Q: The target is a peripheral membrane component of a potassium transporter from Bacteroidota, possibly just one domain of it. The starting design is a 90-residue minibinder.

Target: MAGTDAEVIEFTVPPDARITRGTLRSMDFPKDAIVGGGTREGVPFIATGDTIIKAGDKVVVFTLPTAYDRLTKLFT

Starting design: QTFDDAADLFADEAFREGLARASAELAARLEVDNSPTVAFFFVDDDGETVYVRLSVTRDGDRLTARFDLLEDREEYEAVAEASRERAARQ

Predicted complex (target, then binder):
Amino acid sequence: MAGTDAEVIEFTVPPDARITRGTLRSMDFPKDAIVGGGTREGVPFIATGDTIIKAGDKVVVFTLPTAYDRLTKLFT
Amino acid sequence: QTFDDAADLFADEAFREGLARASAELAARLEVDNSPTVAFFFVDDDGETVYVRLSVTRDGDRLTARFDLLEDREEYEAVAEASRERAARQ
């Protein structure tokens, strides 16, 4: 395989976004998107299933096109 | 094991774990670099190590990622070294 492309989206998490309401494992996250990690107050973190995203986080998500609409709803 | 497209990679749990680790480094790199490259690896279902180059390019308001499977550990080490050298310049 020569290469594979995906979109990367940097979300700045607003107050009360759905993504903040529990751990990543507890979300109905689309299979075609992967939360990698982000920064919180300038400090990088690795996202795991136990991570709780908080308002103000900048979060990096790798996504295939089919997941985009569902993904954006979680971050709003 | 072979990966025919992006969906196959995204479905692999070991790949997802490797990518998550690489993403923390990437997030820091994106603060000062518009086109960072990082290297990571994972172990596939057959026990083989798969080496990956992750290249991100900022295109306007969007970022795109390219995942390239590397031939072997030597290629991985070269990518990792180049990535560290680029980071050291900024």

How does the binder sit?

A: Its third strand pairs with the target's edge strand, with binder L63, A65 and F67 making backbone hydrogen bonds to target V8, A6 and T4. Its first two helices lie across the sheet, where binder F10 and L19 meet target I34 and F62. Binder R16 hydrogen-bonds to the backbone of target K31 and A33, while binder R58 and R62 form salt bridges with target E10 and E7. All structures and binding effects here are computed predictions, not experimental measurements.

Q: Each trial changes the best binder so far, called the parent. What do D5T and A6L do?

A: Predicted binding is improved, and this becomes the parent. In the first helix, L6 keeps alanine's contacts with target T4 and L64 and also reaches target M1 and A6. Binder T5, in a loop, only grazes target M1. Leucine's extra nonpolar surface is the likelier cause, though the changes are not separated.

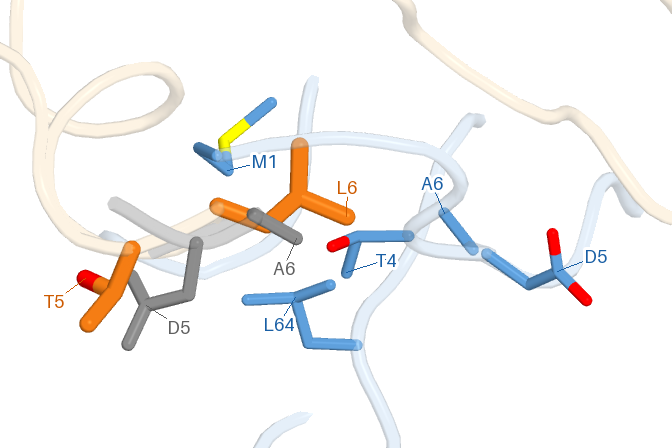
A6L and D5T near target M1, T4, A6 and L64, with old side chains gray, new ones orange and target residues blue. In every panel, a dashed line is a polar contact in that particular model; the description keeps to bonds found in a majority of the models.

Q: What about L9Q?

A: It reduces predicted binding. Binder L9, in the first helix, rests against target M1, whereas polar glutamine finds no lasting partner. Binder R16 also loses its backbone hydrogen bonds. The leucine may help seat this end of the binder.

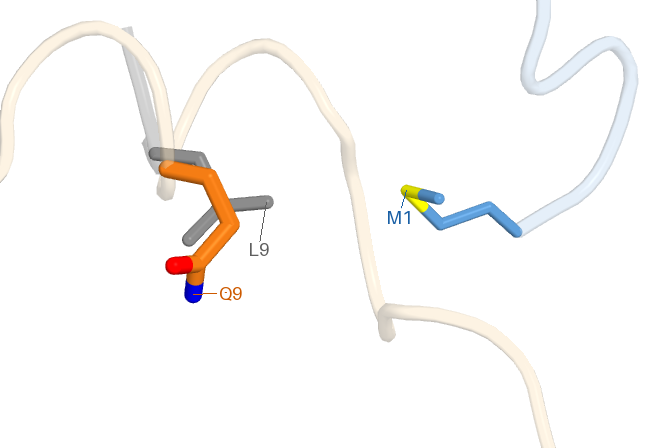
L9Q beside target M1.

Q: And L19F with N34P?

A: Predicted binding is essentially unchanged, so neither is kept. In the second helix, F19 retains leucine's contacts with target I34 and F62 and adds G36, but binder R16 loses its bond to target K31. Gains and losses may cancel. Binder loop position 34 stays off the target.

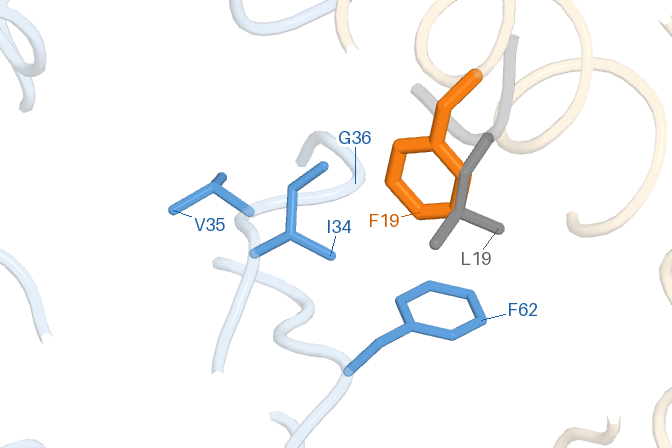
L19F with target I34, G36 and F62.

Q: How does L54Q fare?

A: Predicted binding is greatly reduced. Binder L54, on the second strand, lies against target F62. The variant has no reliable modelled pose, so its contacts are unknown, but burying a polar amide beside that ring would probably be costly.

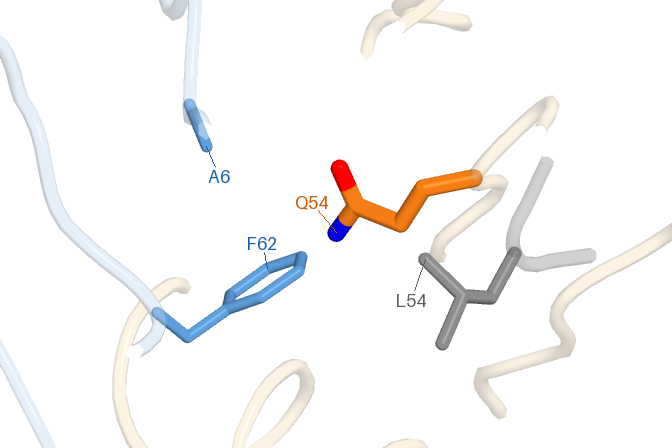
L54Q near target A6 and F62.

Q: What happens with F10D and R21Q?

A: The pair reduces predicted binding, and the pose shifts. Binder F10, in the first helix, covers a patch including target D32, I34, F62 and L64. Aspartate holds none of it, and its charge seems ill suited to nonpolar surface next to another aspartate. R21Q, in the second helix, removes only a faint touch on target I46.

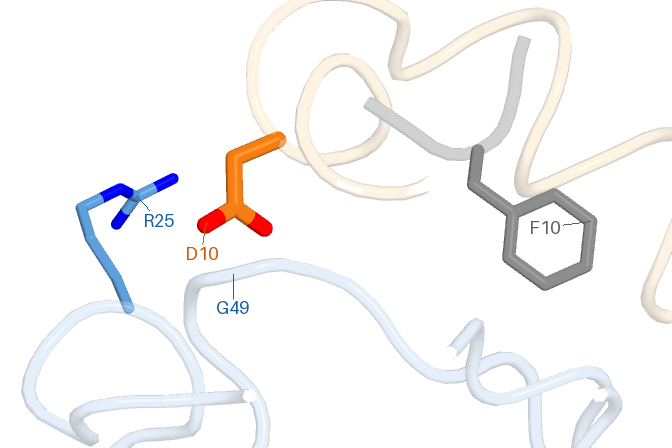
F10D with target R25 and G49, the old binder laid onto the new pose.

Q: What about A20T and A65G?

A: There is no appreciable change in predicted binding, and the parent stays. In the second helix, T20 adds target I46 to alanine's contact with G36. On the pairing strand, G65 keeps the backbone bond to target A6 but gives up touching F62. Its binder neighbours T64 and R66 engage target D5, the arginine through a salt bridge.

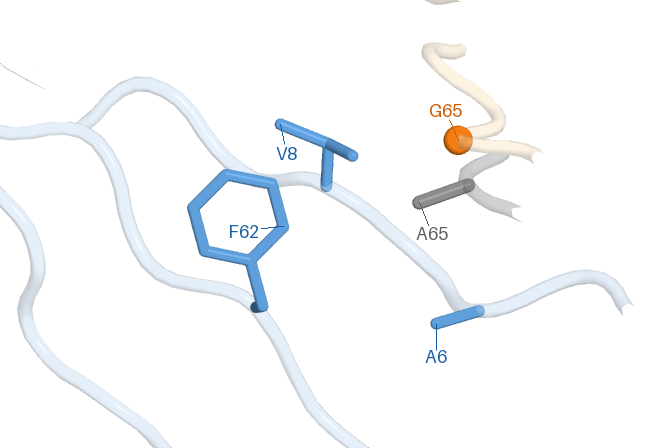
A65G near target A6, V8 and F62.

Q: And F10I with A20K?

A: Predicted binding is reduced. Binder I10 still reaches target I34 and L64 but loses the rest of the ring's patch, including F62. Binder K20 touches target I34 as well as G36. Isoleucine is probably too compact, though the lysine may contribute to the loss.

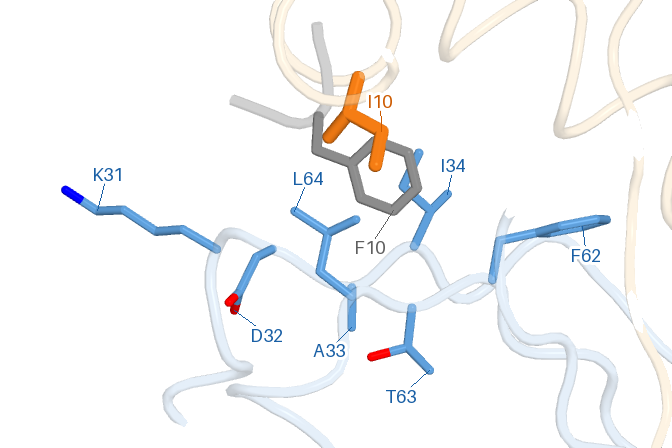
F10I with target D32, I34, F62 and L64.

Q: What does F15L do?

A: It sharply reduces predicted binding. Binder F15, in the second helix, leans on target I34, and leucine makes no lasting contact. Binder R16 also loses its backbone bonds, and binder F10 leaves target L64. The ring therefore seems to brace its neighbours too.

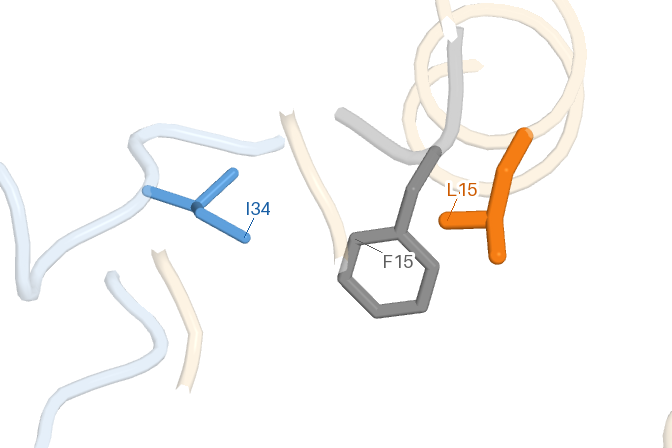
F15L beside target I34.

Q: How about L6M with F10V?

A: Together they reduce predicted binding. Binder M6 keeps target T4 and L64 but loses M1 and A6, while binder V10 retains only target D32 and I34. Both residues remain nonpolar, which suggests that size and shape matter here, but their effects cannot be separated.

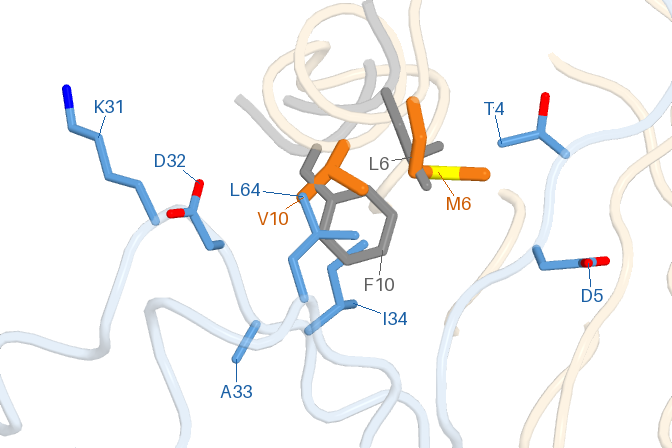
F10V and L6M with target T4, D32, I34 and L64.

Q: What comes of D12N with A65G?

A: Predicted binding is improved, and both enter the parent. Binder G65 again keeps its backbone bond and leaves target F62, while binder T64 and R66 engage target D5. Binder loop position 12 has no lasting target contact either way, though removing its negative charge might help near target D32. The same A65G contacts brought no gain alongside A20T, so contacts alone do not explain this result.

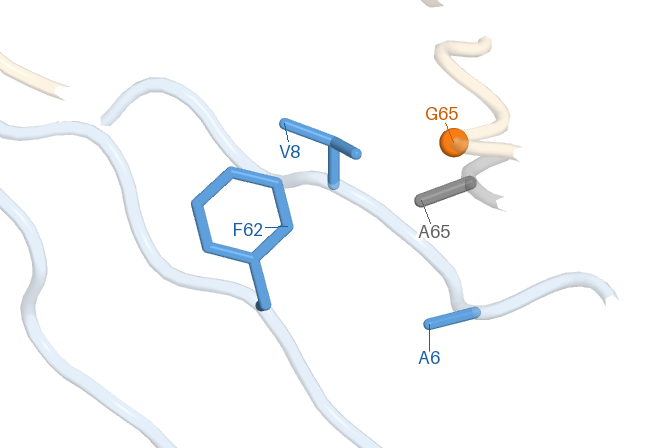
A65G with target A6, V8 and F62.

Q: And G65V?

A: Predicted binding is reduced. Valine keeps the backbone bond and adds contacts with target A6, V8 and F62, yet binder R58 and L30 lose target E10, and binder A24 loses target F45. A branched side chain may wedge the surfaces apart where glycine or alanine fits.

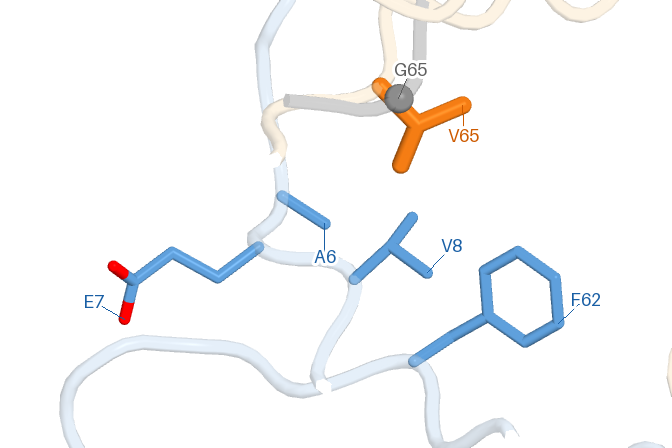
G65V near target A6, V8 and F62.

Q: What about F3L and F10W?

A: The reduction in predicted binding is large. Binder loop position 3 grazes target M1 before and after. Binder W10 gains a hydrogen bond to the backbone of target D32 but leaves L64. Binder F15 loses target I34, and binder R16 loses its backbone bonds. The larger ring may crowd these neighbours, though F3L could share responsibility.

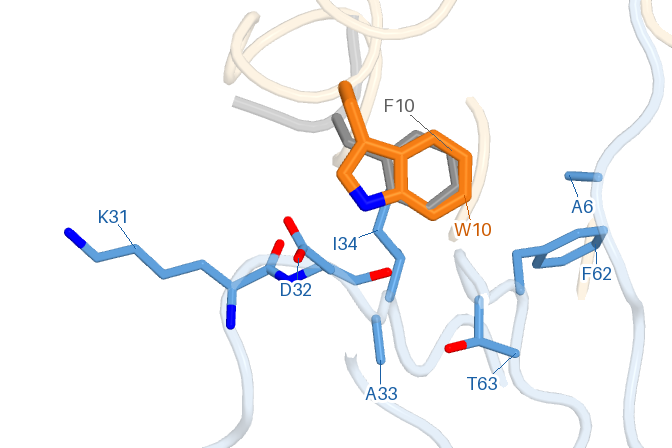
F10W with target D32, I34, F62 and T63.

Q: How does S23Q fare?

A: Predicted binding is greatly reduced, and no dependable pose emerges. Binder S23, in the second helix, sits against target G36. Glycine has no side chain and lets a helix approach closely, so there is probably no room for glutamine.

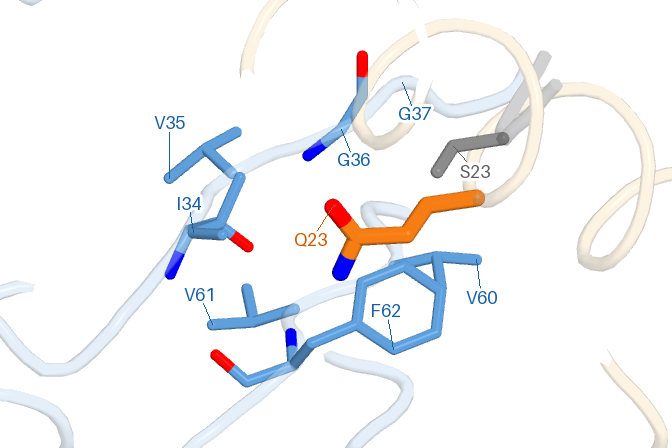
S23Q near target G36, G37 and F62, the variant laid onto the earlier design's pose.

Q: And L6I with F67R?

A: They reduce predicted binding severely. Binder I6 loses target T4 and A6, touching D5 and L64. On the pairing strand, binder R67 loses both the backbone bond to target T4 and the ring's contact with F62, only brushing D5. Either change could matter, and a charged side chain seems a poor partner for target F62.

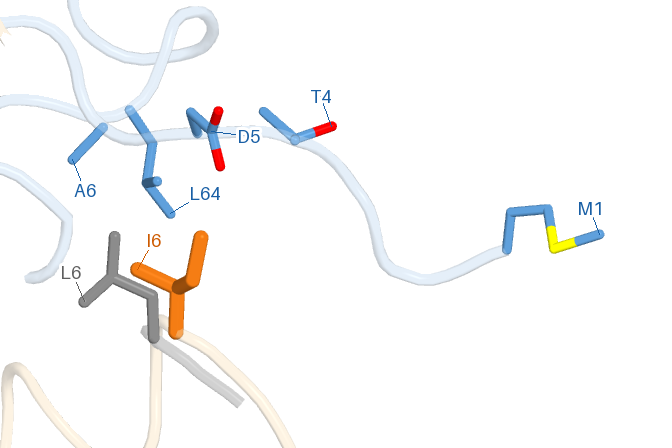
L6I among target M1, T4, D5, A6 and L64.

Q: What does F67W do?

A: Here predicted binding is strongly reduced. Tryptophan touches target A6 but loses F62 and the backbone bond to T4, and binder R16 loses its backbone bonds too. Being aromatic is evidently not enough, and the bulkier ring may pry the strands apart.

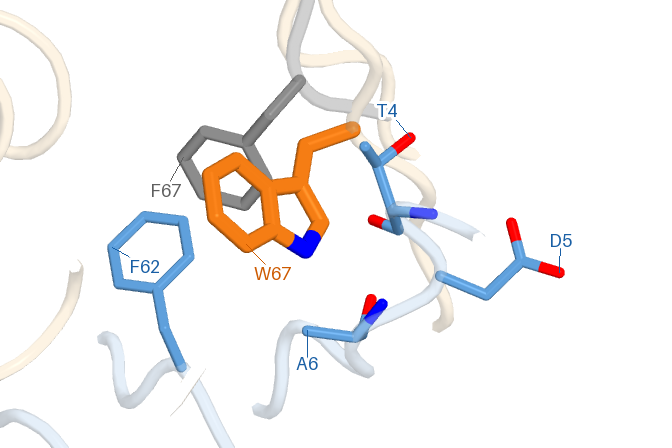
F67W near target T4, A6 and F62.

Q: What about A28L?

A: It improves predicted binding and joins the parent. Binder A28, in the second helix, scarcely reaches target T39 and P44, whereas leucine sits firmly against both. It probably fills a gap, covering the proline ring and the threonine's nonpolar surface.

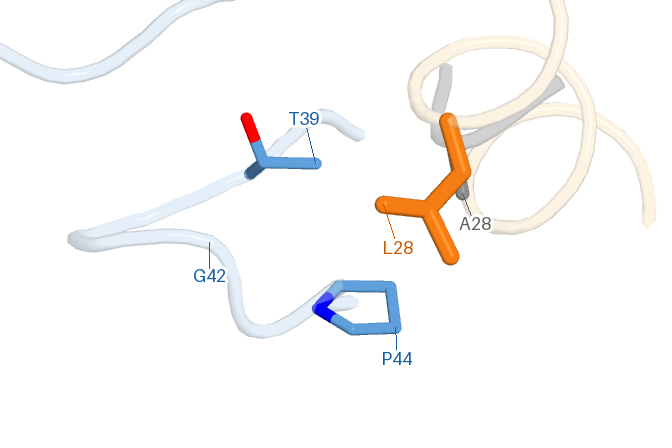
A28L with target T39, G42 and P44.

Q: And L9R?

A: Predicted binding is reduced by a wide margin. Arginine gives up target M1 and only skims T4, while binder R16 loses its bond to target K31. As with glutamine, a polar side chain appears unable to replace leucine against methionine.

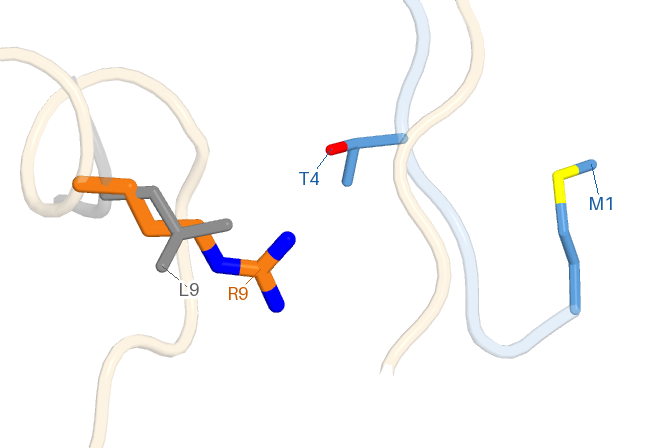
L9R near target M1 and T4.

Q: What happens with L6V and R86S?

A: Predicted binding is reduced. Binder V6 keeps target T4 and L64 but no longer reaches D5 or A6. Binder position 86, in the third helix, has no lasting target contact in either form. Valine's shorter reach is the likelier explanation, though an indirect effect of R86S is possible.

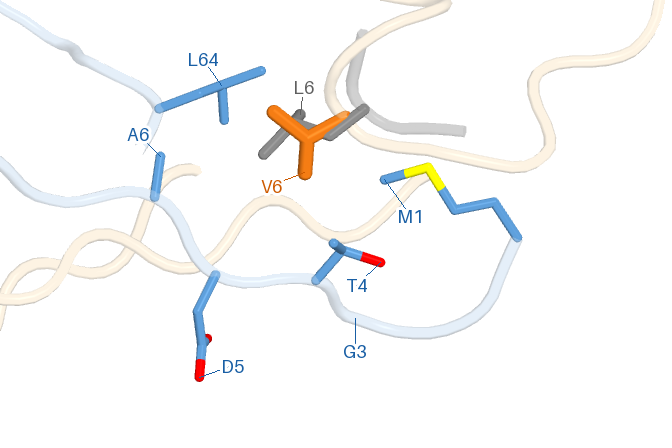
L6V among target T4, D5, A6 and L64.

Q: How about F3Q with F67L?

A: The pair greatly reduces predicted binding. Binder L67 preserves the backbone bond to target T4 but loses F62, as does binder L26, and binder R16 loses its backbone bonds. Binder Q3 trades a faint touch on target M1 for one on P65. Leucine may underfill the ring's space, though its effect is not isolated.

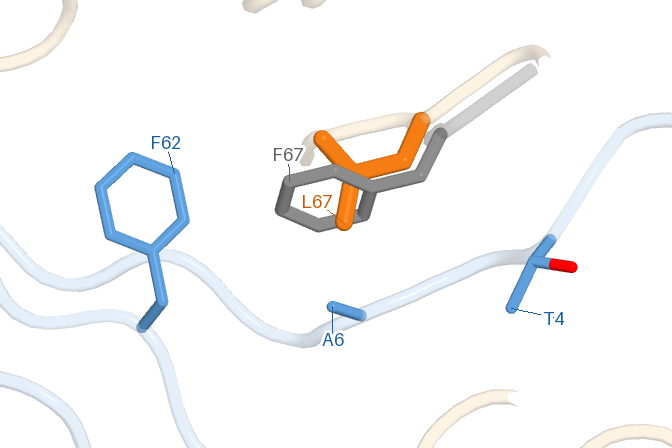
F67L near target T4, A6 and F62.

Q: Which design is best overall?

A: The one carrying D5T, A6L, D12N, A28L and A65G. Its predicted binding is greatly improved over the start, and its interface is modelled with confidence.

Final design: QTFDTLADLFANEAFREGLARASAELALRLEVDNSPTVAFFFVDDDGETVYVRLSVTRDGDRLTGRFDLLEDREEYEAVAEASRERAARQ

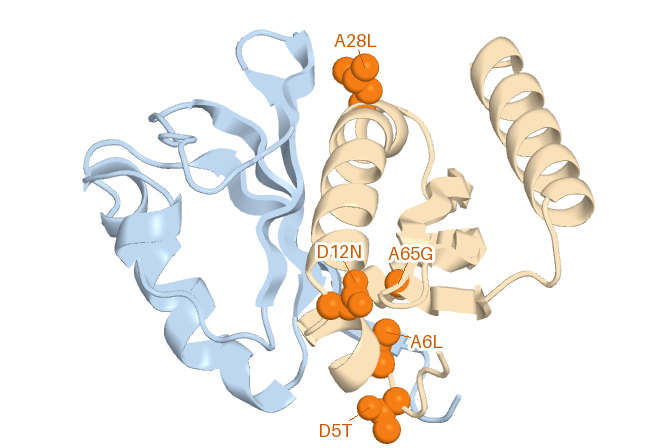
The final complex, with the target pale blue, the binder pale orange and side chains that differ from the start as orange spheres.

Q: What does this target want from a binder?

A: The predictions favor a strand paired with target T4, A6 and V8, beside a closely fitted nonpolar cover over target I34 and F62. On the binder, that means phenylalanine at 10, 15 and 67, leucine at 54, and leucine or phenylalanine at 19. Around the rim they favor binder L6 against target T4, A6 and L64, binder L9 against target M1, and binder L28 against target T39 and P44. The evidence for positions 6 and 10 comes only from paired changes.

Small side chains suit the tight spots, with serine at binder 23 and glycine or alanine at binder 65. The best design also keeps the bonds from binder R16 to the backbone of target K31 and A33, often lost in weaker predicted binders, and the salt bridges to target E7 and E10.

The predictions argue against polar or charged replacements for the nonpolar anchors, against either shrinking or enlarging the three key phenylalanines, and against added bulk over target G36 at binder 23 or within the strand pairing at binder 65. Extra contacts appear most useful where they fill open space without displacing what already fits.